# Designing a minibinder against a bacterial ferredoxin

The target is a bacterial ferredoxin: MVWTSPSNKESTTADLIRLCCVDEVTEGKPVALNPPGLPPLAAYRVGDDYFVTHNVCTHSYSLLTDGFQEGEVIECEVHGGTFDIRSGAATGFPCRTALKTFDVVLIEGWITIVAPGAESQ

The starting binder is: QPTERDYELADSPASLAVQAVKARLKRAIERGDLREVRRLLRELVRQKRELLRDRETRRFYRPLFASVFGKLYRHARRYGRPEAAELVRAAARQ

This is the structural model for those sequences.
Amino acid sequence: MVWTSPSNKESTTADLIRLCCVDEVTEGKPVALNPPGLPPLAAYRVGDDYFVTHNVCTHSYSLLTDGFQEGEVIECEVHGGTFDIRSGAATGFPCRTALKTFDVVLIEGWITIVAPGAESQ
Amino acid sequence: QPTERDYELADSPASLAVQAVKARLKRAIERGDLREVRRLLRELVRQKRELLRDRETRRFYRPLFASVFGKLYRHARRYGRPEAAELVRAAARQ
Repeated sequence: MVWTSPSNKESTTADLIRLCCVDEVTEGKPVALNPPGLPPLAAYRVGDDYFVTHNVCTHSYSLLTDGFQEGEVIECEVHGGTFDIRSGAATGFPCRTALKTFDVVLIEGWITIVAPGAESQ
Repeated sequence: QPTERDYELADSPASLAVQAVKARLKRAIERGDLREVRRLLRELVRQKRELLRDRETRRFYRPLFASVFGKLYRHARRYGRPEAAELVRAAARQ
């Protein structure tokens, strides 16, 4: 479902994808999301900030939401490799390839992302 | 700096089995299922004892088990599971 803000008539609001309420995501308990037309995503809370990445580990077929979050780090459960949640960078053996990340906008208590390909450069 | 041997060991059946027990422990801790936590910790200790006997792979497995027990302990503390956390700490000493 694509949600638009009433205040953004001429903006790229049609390029936004509403994912989940902020209340559903707490630090250490990332949330799996499966929006139509996109690969599986993970939503995270770190401090007072929210982040979204692909949910599939780049090393193996594993969902990152099944792993361990410690602060800015998410650990894949299958091999124990790690990523920086903010940047998607692979930070721990045996992961080598970065996760895709998404630009998050908080709108009326919802975690929303800019649709891929519509993201401002 | 990880070696090619380290990557082979990370994909080995033994290493994957350790990570699988860790994943089950994570979920049992979250549920507060102390019976299952005890059972899985016995398995993790058994794996540790077996894998640390091999002098050629000990370099890989010793830090792996330290990391696994440490992460499980911290996870139990964050989830408000002090009894599980103490079980993990006790198992780590074995």

All structures and binding outcomes here are computed predictions, and none has been measured experimentally.

## Trial 1: P2L+Q19D+R74A

What happens when the binder takes P2L near its N-terminus, Q19D in helix 2 and R74A in helix 4? Predicted affinity is much lower. L2 still rests on target F93, but D19 trades packing on target H79 for a hydrogen bond to its backbone, and A74 gives up a salt bridge to target E70. Making the binder more negative beside an acidic surface may be costly, though no mutation is tested separately.

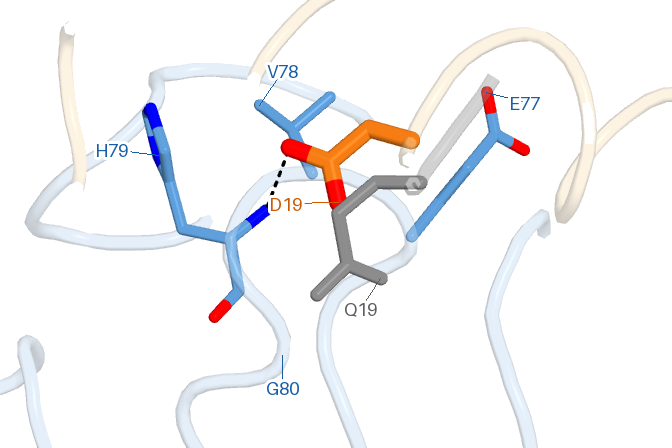
Q19D near target E77, V78, H79 and G80, with the old side chain gray, the new one orange and target residues blue. Only one of the repeated predictions is pictured each time, with dashes for its possible hydrogen bonds; the text counts only contacts that most of the models share.

## Trial 2: Q1G

Does Q1G, at the binder's very tip, make a difference? The predicted effect is neutral, and the parent sequence, the best design so far, stays. Neither residue holds a lasting contact with the target.

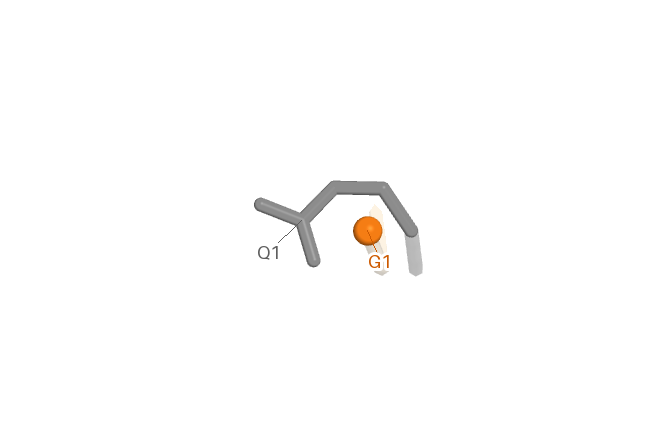
Q1G, with no target residue near enough to draw.

## Trial 3: D11I

How does D11I, a hydrophobic replacement in binder helix 1, fare? Predicted affinity is lower. The aspartate hydrogen-bonds to target H79, whereas isoleucine can only lean against it. A polar partner probably suits this histidine better.

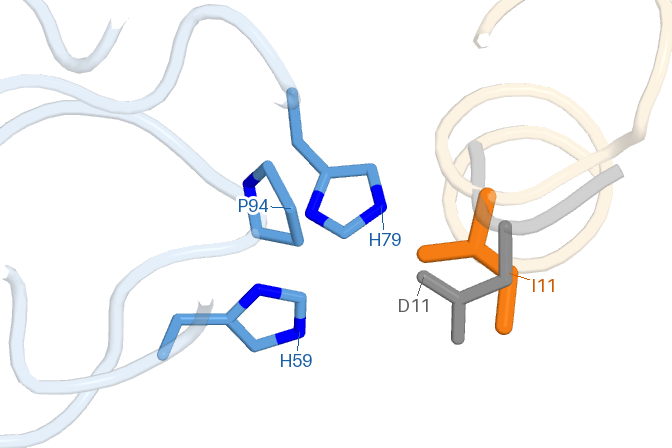
D11I beside target H59, H79 and P94.

## Trial 4: D6L+Y7I

What about two aliphatic side chains in helix 1, D6L+Y7I? The predicted effect is negative. L6 keeps contact with target F93. I7 still meets target P94 and R96, but loses the tyrosine's packing on F93 and its hydrogen bond to R96. Binder P2 also leaves F93. Poorer coverage of that ring is a plausible cause, though either mutation could contribute.

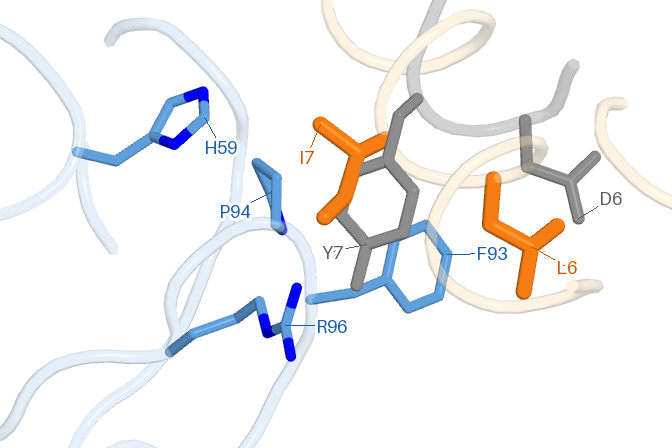
D6L+Y7I with target H59, F93, P94 and R96.

## Trial 5: S15A+Y79E

Where do S15A in helix 2 and Y79E in helix 4 take the binder? Predicted affinity is higher, and the pair enters the parent sequence. Binder Y79 lay against target K29, and glutamate turns that contact into a salt bridge. Position 15 has no steady target contact either way, but alanine generally favors helices more than serine does. Either change could supply the gain.

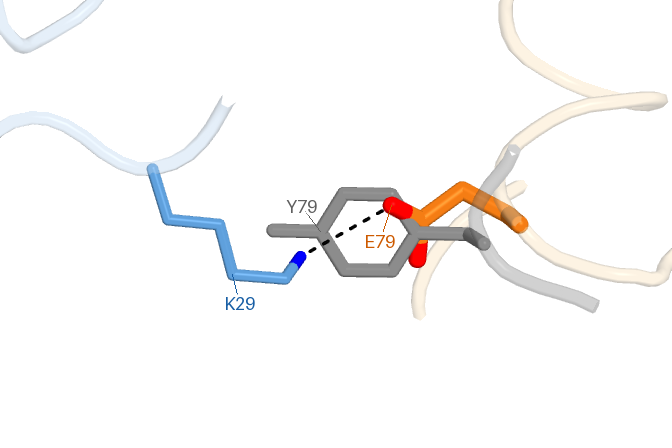
Y79E next to target K29.

## Trial 6: D6E+F60L+L72M

Can the binder absorb D6E in helix 1 with F60L and L72M in helix 4, all chemically conservative? The predicted effect is strongly negative. E6 only grazes target F93, L60 meets it without an aromatic ring, and M72 loses a faint contact with target F68. Binder K22 also leaves F68, and the bridge from binder E79 to target K29 disappears. Several small losses may add up.

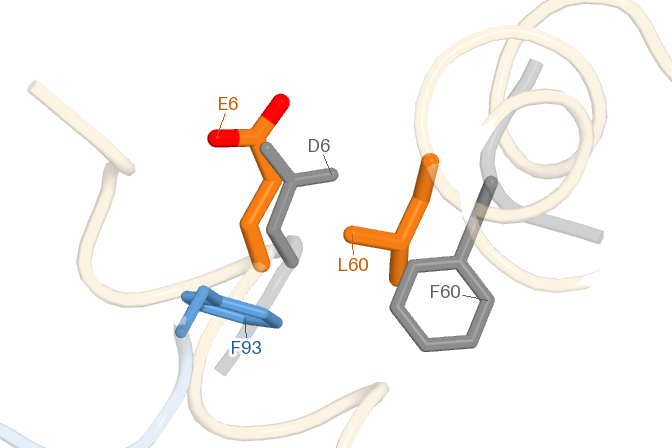
D6E+F60L around target F93.

## Trial 7: K71R

Does it matter which positive residue sits at binder position 71, in helix 4? With K71R, predicted affinity is higher, and the mutation is kept. In the parent sequence, lysine engages only target E75. Arginine forms salt bridges with both E70 and E75 and also lies against target F68. Its broad guanidinium group seems well suited to spanning neighboring carboxylates.

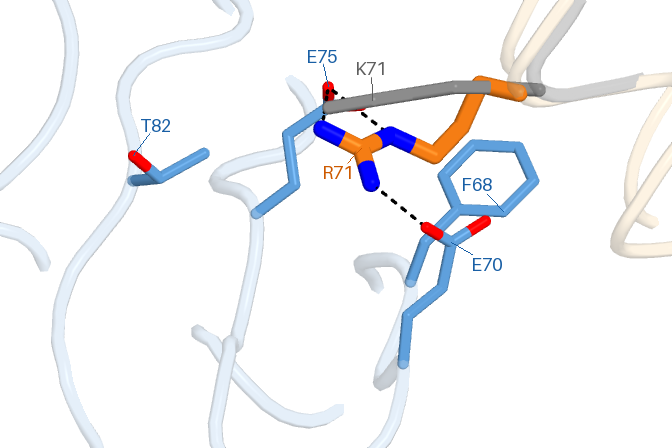
K71R among target F68, E70, E75 and T82.

## Trial 8: S67A+R78Q+E79R

What follows from changing helix 4 with S67A+R78Q+E79R? The predicted effect is positive, and all three join the parent sequence. A67 drops a marginal contact with target E75, while Q78 lies against target E70 as the arginine did. Binder E79, by now only brushing target K29, becomes an arginine that hydrogen-bonds to the backbone of target Q69.

Helix 2 changes partners too: binder K26 gains a salt bridge to target E70, L16 replaces Q19 on target V78, and A23 moves from target E77 to F68, which K22 leaves. The benefit may come from this resettling, and no single mutation can be credited.

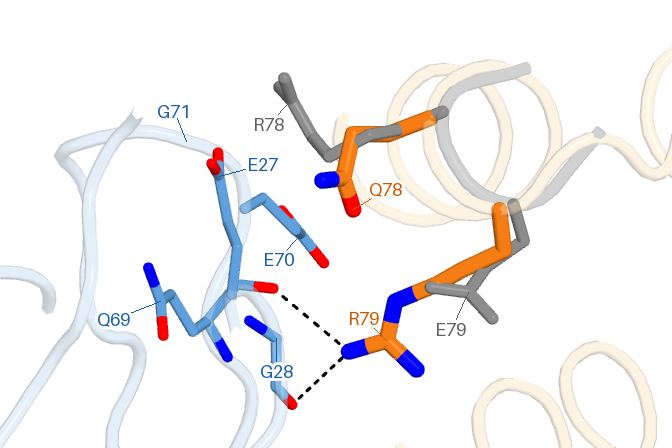
R78Q+E79R near target E27, G28, Q69, E70 and G71, with the old binder laid onto the new pose.

## Trial 9: K22A

What does trimming a helix 2 lysine with K22A do? Predicted affinity is far lower. Alanine cannot keep the salt bridge to target E75. Binder K26 also loses its bridge to target E70, and binder H75 no longer packs against target F68 and E70. This suggests that K22 helps hold the surrounding contacts in place.

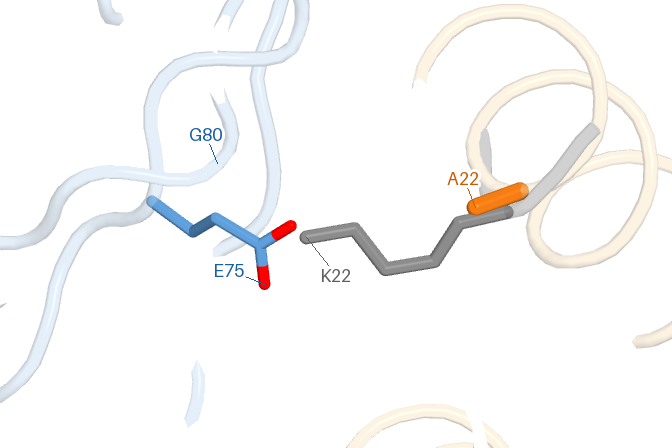
K22A near target E75 and G80.

## Trial 10: K26H+R27M+F60I

How does the binder respond to K26H and R27M in helix 2, together with F60I in helix 4? The predicted effect is negative by a wide margin. H26 stays on target F68 but lacks the lysine's bridges to target E70 and E75. M27 loses everything the arginine held on the target: the D66 backbone, F68 and a salt bridge to E77. I60 still touches target F93. The missing positive charges are a likely cause, and a new bridge from binder R74 to E70 does not rescue the design.

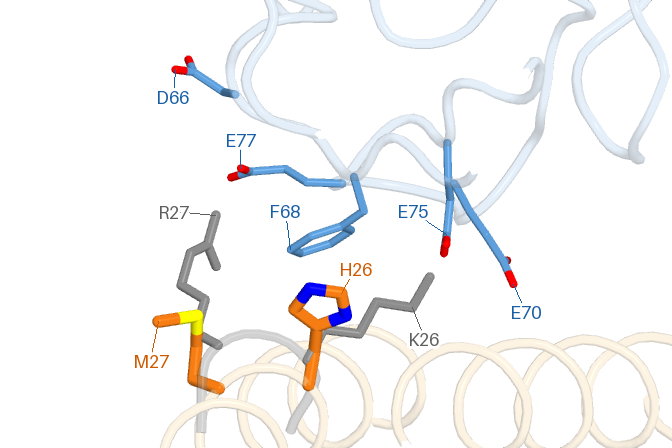
K26H+R27M facing target D66, F68, E70, E75 and E77.

## Trial 11: K22L+A23G

What if helix 2 carries leucine and glycine side by side, as K22L+A23G? Predicted affinity is again much lower. Like alanine, L22 makes no steady target contact, so the bridge to target E75 is gone. G23 loses the alanine's contact with target F68 and may loosen the helix. Given K22A, the lost charge could be explanation enough.

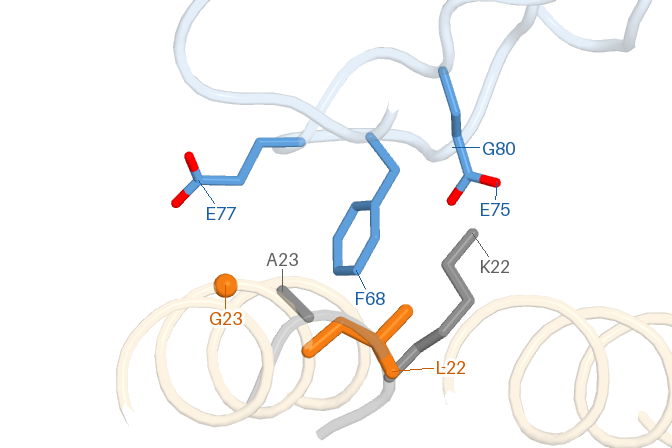
K22L+A23G with target F68, E75, E77 and G80.

## Trial 12: K22R

And how does arginine do at that position, in K22R? Predicted affinity is essentially unchanged, so lysine stays. Binder R22 preserves the bridge to target E75 and adds hydrogen bonds to the backbone of target C76 and E77, while binder L16 leaves target V78. The added bonds bring no net gain. Across the variants at position 22, positive charge appears to be what counts.

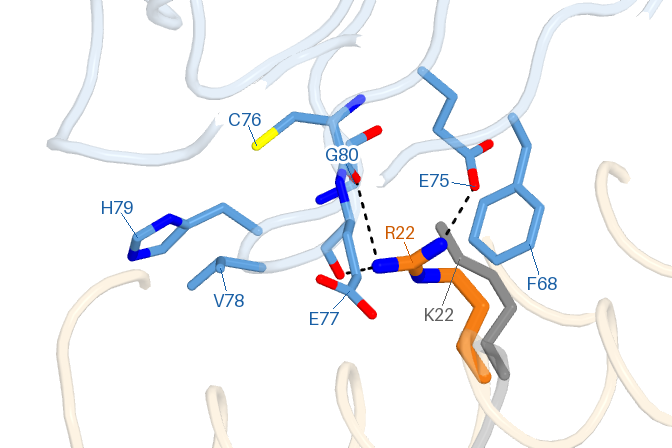
K22R beside target F68, E75, C76, E77, V78, H79 and G80.

## Trial 13: R71E

What comes of reversing a charge in binder helix 4 with R71E? The predicted effect is negative. The salt bridges to target E70 and E75 vanish, and the new carboxylate sits close to E75, where repulsion is expected. Binder K26 loses its bridge to E70 as well. Together with K71R, this points to a site that prefers a positive side chain, especially arginine.

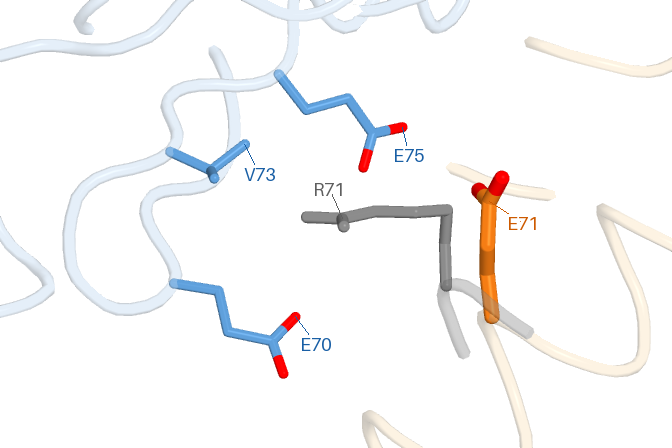
R71E opposite target E70, V73 and E75.

## Trial 14: A23R+K26R

How do two arginines in helix 2, A23R+K26R, play out? Predicted affinity is sharply lower. R23 gains a salt bridge and a backbone hydrogen bond with target E77, but gives up the alanine's contact with target F68. R26 keeps F68 and target E75 while losing target E70, and binder H75 stops packing on F68 and E70. The bulkier pair may disturb the fit, so extra positive charge is no guarantee of a gain.

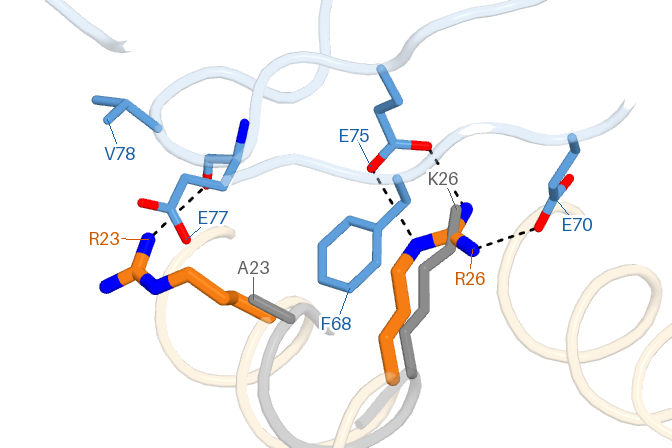
A23R+K26R with target F68, E70, E75, E77 and V78.

## Trial 15: L16F+K26R+R79F

What results from L16F and K26R in helix 2, plus R79F in helix 4? The predicted effect is large and negative. F16 keeps target V78 but loses target H79. R26 bonds to the backbone of target D66 and G67 instead of pairing with E70 and E75. F79 rests on target K29, giving up the hydrogen bond to target Q69. Both designs with R26 lose its bridge to E70, which hints that lysine fits better, although K26R is never tested alone.

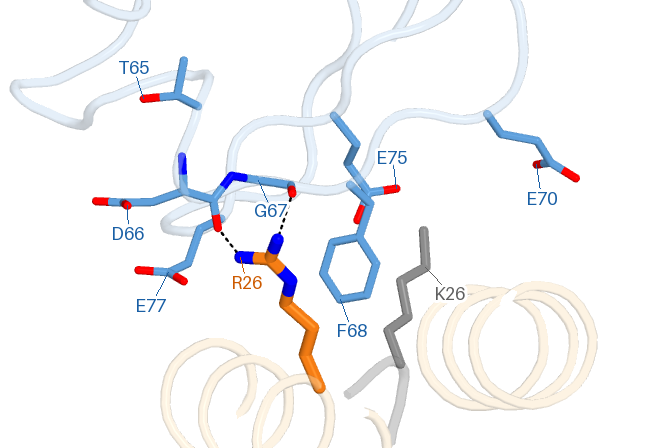
K26R near target T65, D66, G67, F68, E70, E75 and E77.

## Trial 16: Y7F

Does removing a hydroxyl from binder helix 1 with Y7F change anything? The predicted effect is negligible, and the parent sequence is retained. Phenylalanine covers target F93, P94 and R96 just as tyrosine does. Since isoleucine lost the F93 contact, the ring seems to be the useful feature.

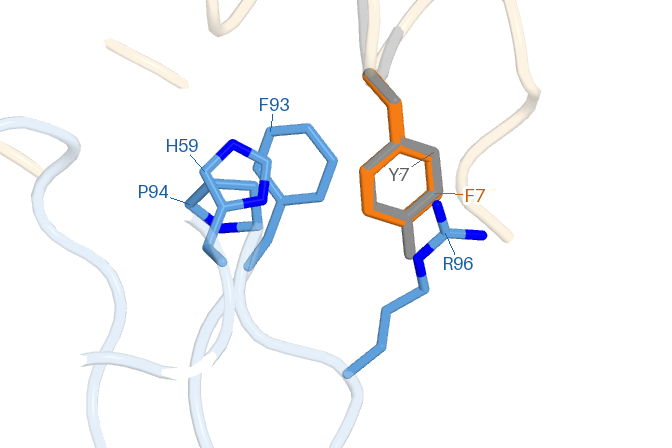
Y7F with target H59, F93, P94 and R96.

## The resulting design

The best design comes from trial 8 and differs from the start by S15A+S67A+K71R+R78Q+Y79R. Its predicted affinity is much higher than the starting binder's, and its interface is modelled with confidence.

Its sequence is: QPTERDYELADSPAALAVQAVKARLKRAIERGDLREVRRLLRELVRQKRELLRDRETRRFYRPLFAAVFGRLYRHARQRGRPEAAELVRAAARQ

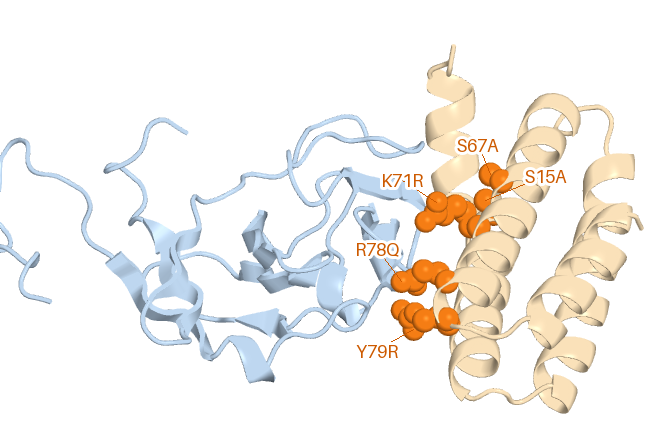
The whole final complex, with the target pale blue, the binder pale orange and side chains that differ from the start as orange spheres.

## What this target wants

The predictions favor well-placed positive charges against the target's acidic E70, E75 and E77. The firmest evidence is for lysine or arginine at binder position 22 and arginine at 71. Binder K26 and R27 extend this network and, with A23 and H75, cover target F68, while binder Q78 and R79 meet target E70 and Q69. Support for these latter positions comes only from modelled contacts and combined mutations.

Around target F93 and P94, the predictions favor close packing, with an aromatic ring at binder position 7, either tyrosine or phenylalanine, alongside P2, D6, A10 and F60. Target H79 appears to want a hydrogen-bonding partner such as binder D11, with L16 and Q19 packed nearby.

They argue against an uncharged residue at binder position 22, an acidic one at 71 and a hydrophobic one at 11. More tentatively, they discourage removing the charges at 26 and 27, placing arginines at 23 and 26, or giving up the ring at 60.